Side-chain swaps in a nanobody against ribosomal protein uL23

The target is uL23, a protein of the large ribosomal subunit. Its site combines hydrophobic helix surfaces with strands and loops bearing several basic side chains.

Target sequence: MTFHPTRVIIKPYVTEKTLLLIEKENKLTFIIRRDATKTQVKNAIERLFNVEVEQVNTYITKYGKKAIVKLKKGYSAEEVGMRLGIF

Starting nanobody: QVQLQESGGGLVQPGGSLRLSCAASGFTSSNYVMSWVRQAPGEGREWVSSINHETGTIYYADSVKGRFTIARDNVKNTLYLLMDSLKSDDTAVYYCARVSFDDYLSLDWGQGTQVTVSS

Here is the predicted structure of the unmutated complex.
């Protein structure tokens, strides 16, 4: 079994609503692989950005799987968004 | 493959200045973000500054705003960090990093360059 643990994250998902989640709820939204688990997403984000993740929620749409990732207090979703070029 | 090589670190007194460079190669896409990230002894990595290659948009951490300037030379494919008014708590290894989204979110790092600010 071989995997690339950070490759479960495809790209940030940016809409007016997801930008409000960053500002108001300390949450980032990503397009992820269909076979990605919440744990894989948590580990990938923590490894990529050196943050701690409080919660991951996933949902499937006909255009792909998405993850909403809440960072623990002490870590800023806005800061990570700047690293991702969201703004 | 992607290669990032930092240089320009050194020993400097408080209030002093340094310019870091990051030579970048091994990629062809233009949709990426370049960042400076630092790591002080015994601490985790701390984001310092970013520039979006496509849009030119620049971001700074609050701790360095007004003191540090990120810049690039697209002809030389080189990223710079001009550091002014250095303080002892700026002492760290400074890394150049690249985030891209070609197939997957990909994060590439250089080897780092040491900056030491001491009296």
């Amino acid at each position: 079994m071989t995997f690339h643990p950070t490759r479960v994250i495809i790209k940030p998902y940016v809409t007016e609503k997801t930008l409000l989640l960053i500002e108001k709820e300390n949450k980032l939204t990503f397009i992820i692989r269909r076979d990605a688990t919440k744990t894989q997403v948590k580990n990938a984000i923590e490894r990529l950005f050196n943050v701690e993740v409080e919660q991951v929620n996933t949902y499937i749409t006909k255009y792909g799987k998405k993850a909403i990732v809440k960072l623990k207090k002490g870590y800023s979703a806005e800061e990570v968004g700047m690293r991702l070029g969201i703004f | 493959q992607v290669q990032l090589q930092e240089s320009g670190g050194g020993l400097v007194q408080p209030g002093g200045s340094l310019r870091l460079s990051c030579a970048a190669s091994g990629f062809t896409s233009s949709n990426y973000v370049m960042s400076w990230v630092r790591q002080a002894p015994g601490e985790g990595r701390e984001w310092v500054s970013s520039i979006n290659h496509e849009t030119g948009t620049i971001y700074y951490a609050d701790s360095v705003k007004g003191r540090f300037t990120i810049a690039r030379d697209n002809v030389k494919n080189t990223l710079y960090l001009l550091m002014d008014s250095l303080k002892s708590d700026d002492t760290a290894v400074y890394y150049c990093a690249r985030v891209s989204f070609d197939d997957y979110l990909s994060l590439d790092w250089g080897q780092g360059t040491q900056v030491t600010v001491s009296s």

Numbering runs sequentially along each chain, and every swap is in the nanobody. All structures and binding changes here are computed predictions, unconfirmed by experiment.

What comes of I to R at position 58 with F to Y at position 101? A predicted gain, and this candidate becomes the parent sequence, the basis for further comparison. In CDR3, Y101 keeps the contacts with target K11 and P12 and trades packing against L84 for a hydrogen bond to its backbone. Position 58, in CDR2, has no lasting contact either way, so the new hydroxyl is the likelier contributor, though neither swap is isolated.

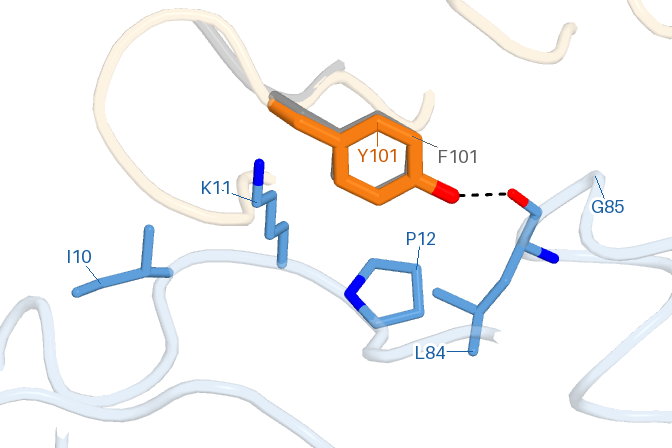
F to Y at position 101 beside target K11, P12 and L84, with the old side chain gray, the new orange and target residues blue. Dashes in these pictures mark polar contacts in a single prediction; some don't hold up in repeat predictions, and the text doesn't count them.

How about Y to F at position 59 with L to I at position 107? The candidate ranks higher, and both swaps carry forward. F59 in CDR2 still lies against target M82 and F87, giving up a hydrogen bond to the F87 backbone. I107 in CDR3 loses a backbone bond to target F3 but reaches F49 as well as L48. Better hydrophobic packing may outweigh the lost bonds.

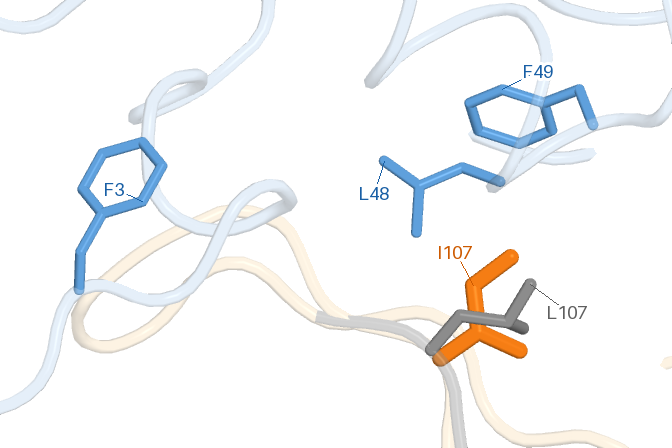
L to I at position 107, near target F3, L48 and F49.

What follows from Y to D at position 101 and Y to H at position 104? A large predicted loss, with no reliable pose. In the parent sequence, these CDR3 tyrosines cover target K11, P12 and R7, and smaller, more polar replacements probably cannot reproduce that packing.

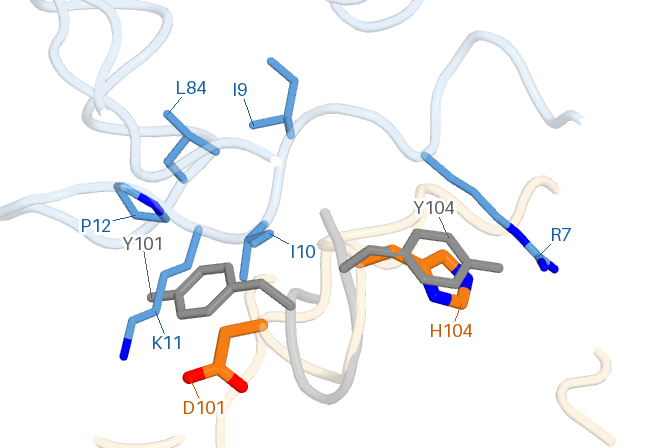
D101 and H104 overlaid on the earlier pose, near target R7, K11 and P12.

And Y to E at position 101 with L to F at position 105? This ranks far lower and cannot be placed with confidence. L105 in CDR3 sits among target I9, L48, F49 and L84. A ring may crowd that hollow, but losing Y101 could also explain the result.

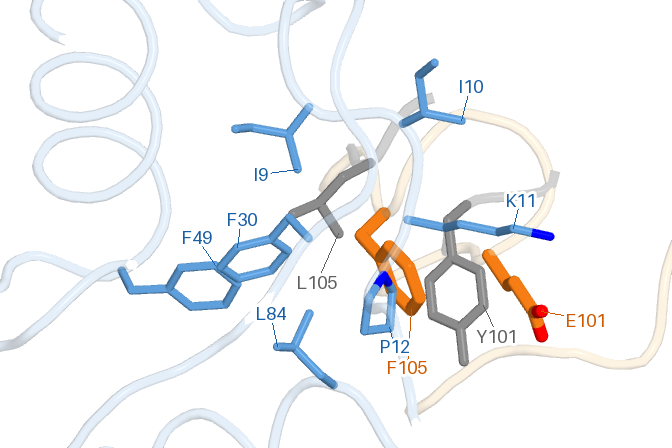
E101 and F105 overlaid on the earlier pose, near target I9, K11, F49 and L84.

Does S to F at position 29 matter? It gives a predicted gain and joins the parent sequence. Neither residue at this CDR1 position holds on to the target, so direct contacts offer no explanation. Elsewhere, nanobody D103 gains a salt bridge to target R7, while nanobody V33 loses its packing against target R83.

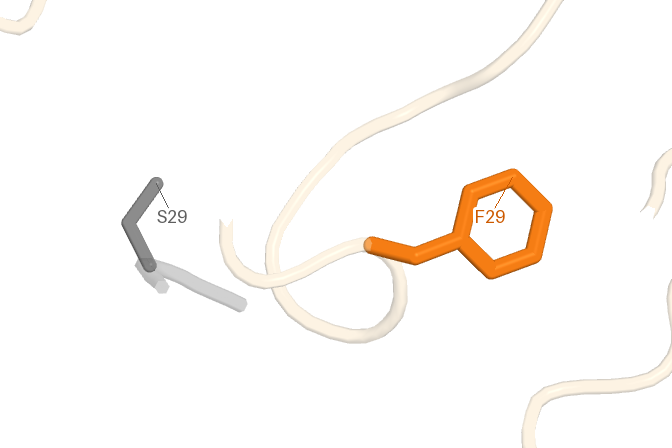
S to F at position 29, the old binder overlaid on the new pose, with no target residue near enough to draw.

What does Y to D at position 101 do alone? It brings a large predicted loss, and no dependable pose emerges. Aspartate presumably cannot both cover target K11 and P12 and reach the L84 backbone, despite the nearby positive charge.

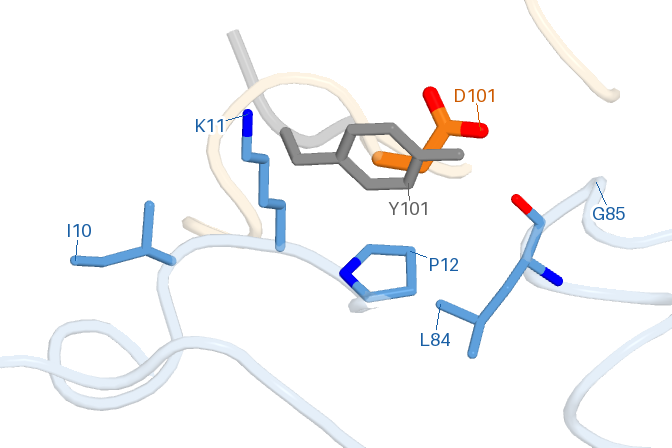
D101 overlaid on the earlier pose, beside target K11, P12 and L84.

How does Y to N at position 104 fare? It ranks far lower. Tyrosine spans target R7, I10 and R33, whereas asparagine meets only R7, and the nanobody's D103 salt bridge disappears. The small amide seems too short for this surface.

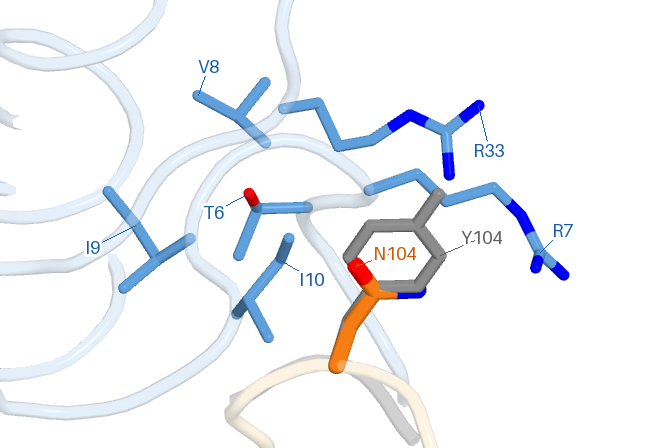
Y to N at position 104, near target R7, I10 and R33.

What about I to T at position 107? The predicted loss is large. Contact with target L48 and F49 vanishes, as does the salt bridge, and new hydrogen bonds from nanobody S50 and N52 do not compensate. Threonine is probably too small and polar for this greasy patch.

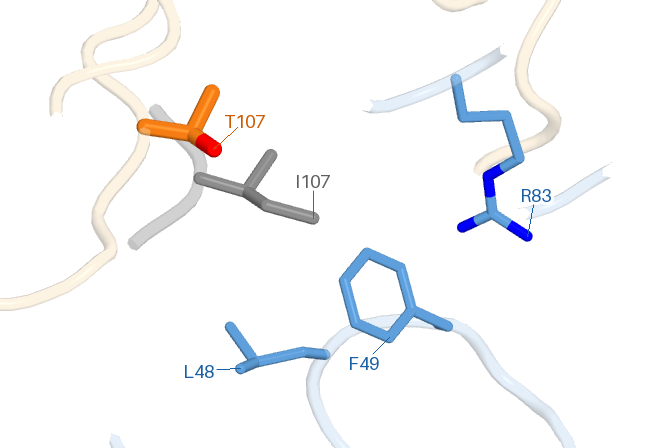
I to T at position 107, near target L48, F49 and R83.

Where does D to V at position 103 with I to K at position 107 rank? Far lower, without a trustworthy pose. Valine cannot form the salt bridge to target R7, and lysine would bring charge to target L48 and F49. Either could be responsible.

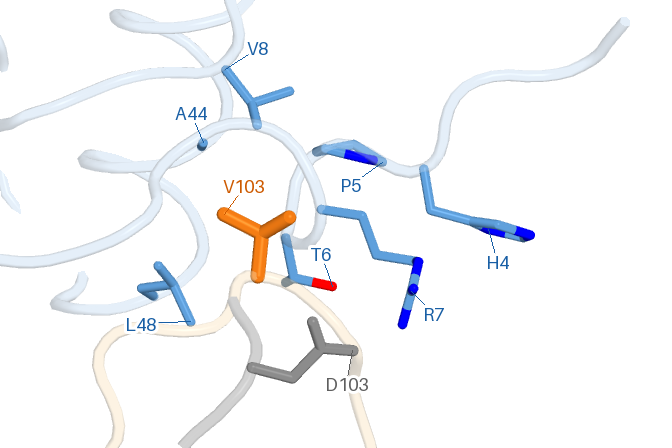
V103 overlaid on the earlier pose, near target T6, R7 and V8.

What happens with L to E at position 105 and S to M at position 106? A large predicted loss follows, leaving the placement uncertain. S106 only grazes target L48, while L105 fills a hydrophobic hollow, so burying glutamate's charge is the more plausible cause.

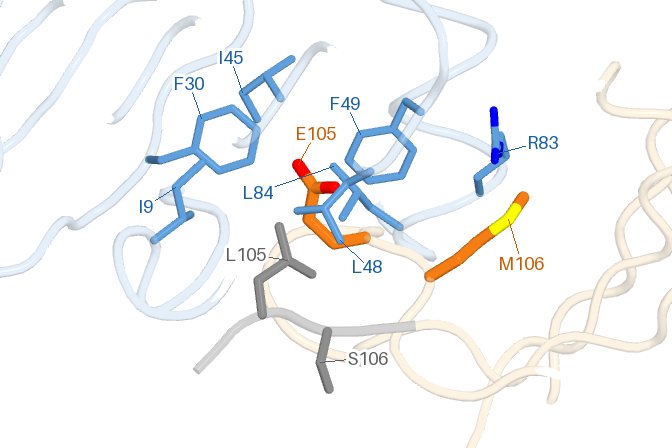
E105 and M106 overlaid on the earlier pose, near target I9, L48, F49 and L84.

How do T to I at position 55 and Y to K at position 104 compare? Together they rank far lower. Position 55 in CDR2 loses a faint touch on target F87. K104 meets target T6 and R7 but leaves I10 and R33, and the salt bridge goes. A positive charge may sit poorly beside these arginines.

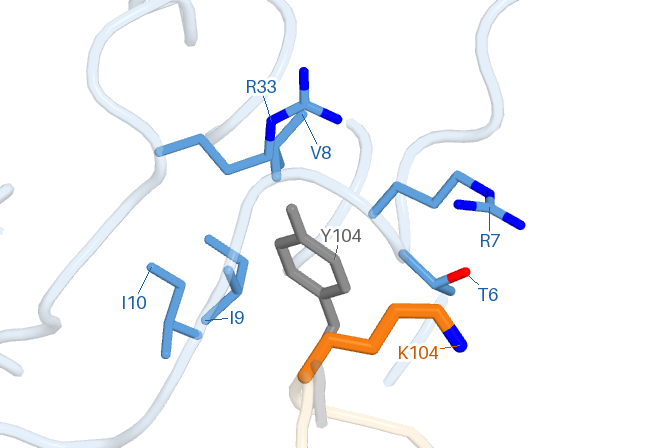
Y to K at position 104, near target T6, R7, I10 and R33.

What of V to G at position 33 with Y to F at position 104? The candidate shows a large predicted loss and no convincing pose. V33 in CDR1 brushes target M82 through G85. Glycine may loosen the loop, or the Y104 hydroxyl may matter even with the ring retained; the pair cannot separate these effects.

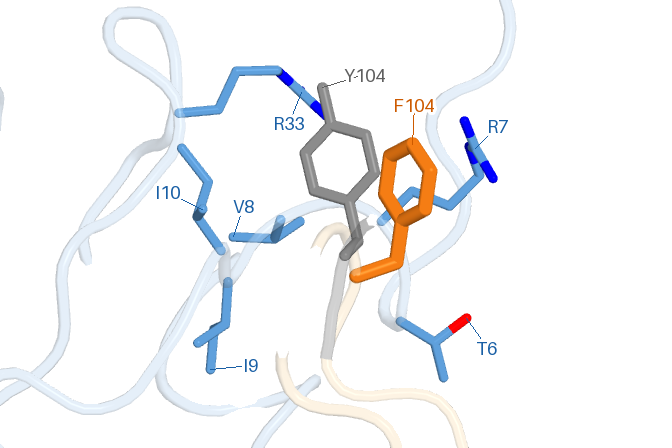
F104 overlaid on the earlier pose, near target R7, I10 and R33.

And V to A at position 33? The rank is essentially unchanged, and the parent sequence stays. Alanine still skims target R83 and G85. New contacts from nanobody N52 to target G85 and F87, and from nanobody V99 to target R83, may offset the loss of the salt bridge.

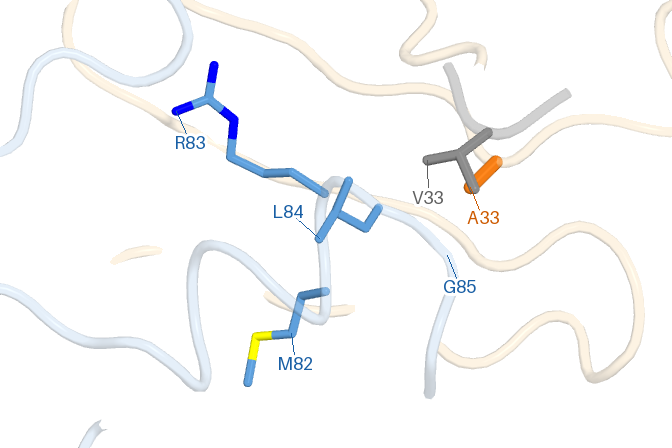
V to A at position 33, beside target M82, R83, L84 and G85.

What results from S to M at position 50 with Y to D at position 104? A much lower rank, with the pose unresolved. S50 in CDR2 lightly touches target M82 and R83, where methionine may lack room. Aspartate complements target R7 and R33 in charge but lacks tyrosine's packing surface.

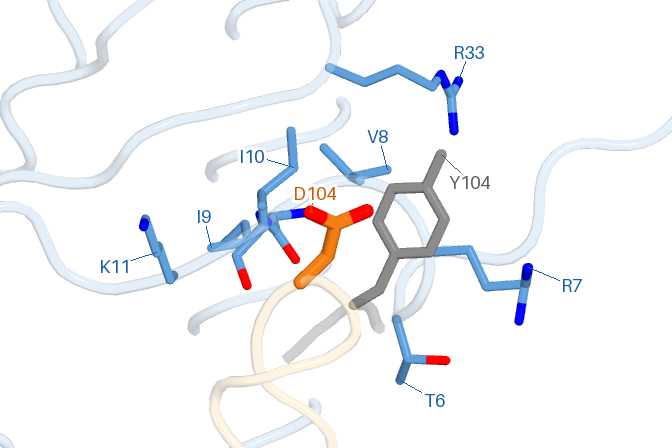
D104 overlaid on the earlier pose, near target R7, I10 and R33.

How does Y to Q at position 104 turn out? It is a predicted loss. Glutamine keeps target R7 but drops I10 and R33, and the salt bridge breaks. The loss is milder than with asparagine, a difference the contacts do not explain.

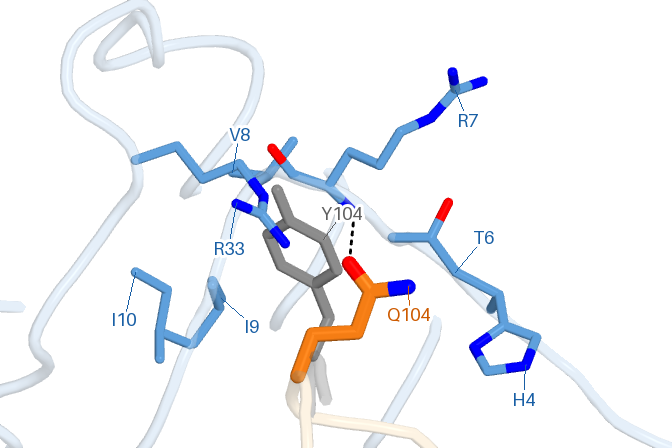
Y to Q at position 104, near target R7, I10 and R33.

What do N to F at position 52 and Y to F at position 101 produce? A large predicted loss and no reliable pose. They replace residues that hydrogen-bond to the target backbone at F87 and L84, respectively. The starting design docks with F101, so the bulky ring in CDR2 may share the blame.

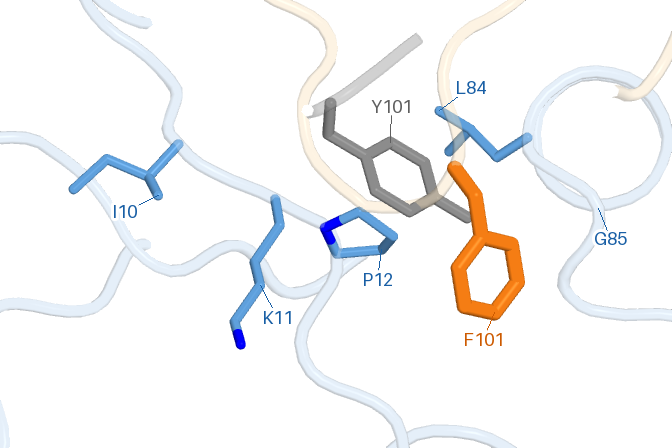
F101 overlaid on the earlier pose, beside target K11, P12 and L84.

The best candidate overall carries F29, R58, F59, Y101 and I107. It ranks far higher than the start, with a confidently predicted interface.

Final sequence: QVQLQESGGGLVQPGGSLRLSCAASGFTFSNYVMSWVRQAPGEGREWVSSINHETGTRFYADSVKGRFTIARDNVKNTLYLLMDSLKSDDTAVYYCARVSYDDYLSIDWGQGTQVTVSS

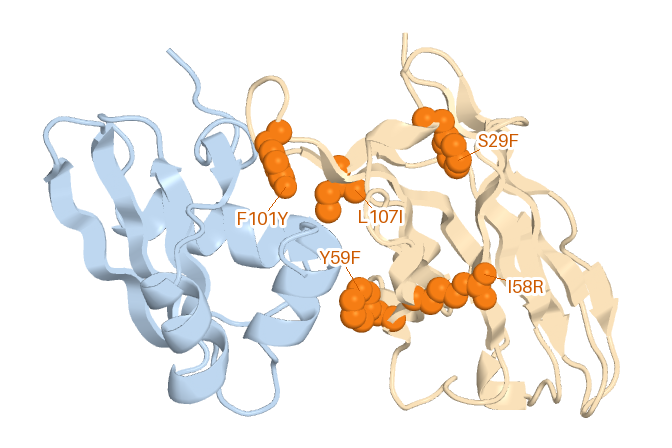
The final complex, with the target pale blue, the nanobody pale orange and side chains differing from the start as orange spheres.

What does this target want from a binder? The predictions favor a CDR3 with aliphatic L105 and I107 against target L48 and F49, tyrosine at 101 to cover target K11 and P12 and bond to the L84 backbone, and tyrosine at 104 across target R7, I10 and R33. Nanobody D103 adds a salt bridge, while W47, N52 and F59 engage the target's C-terminal stretch. The predictions disfavor trading either tyrosine for a small polar or charged residue, and putting polarity on the hydrophobic patch. Bulky residues at 50, 52 or 105 and glycine at 33 also look risky, though that evidence comes only from paired swaps.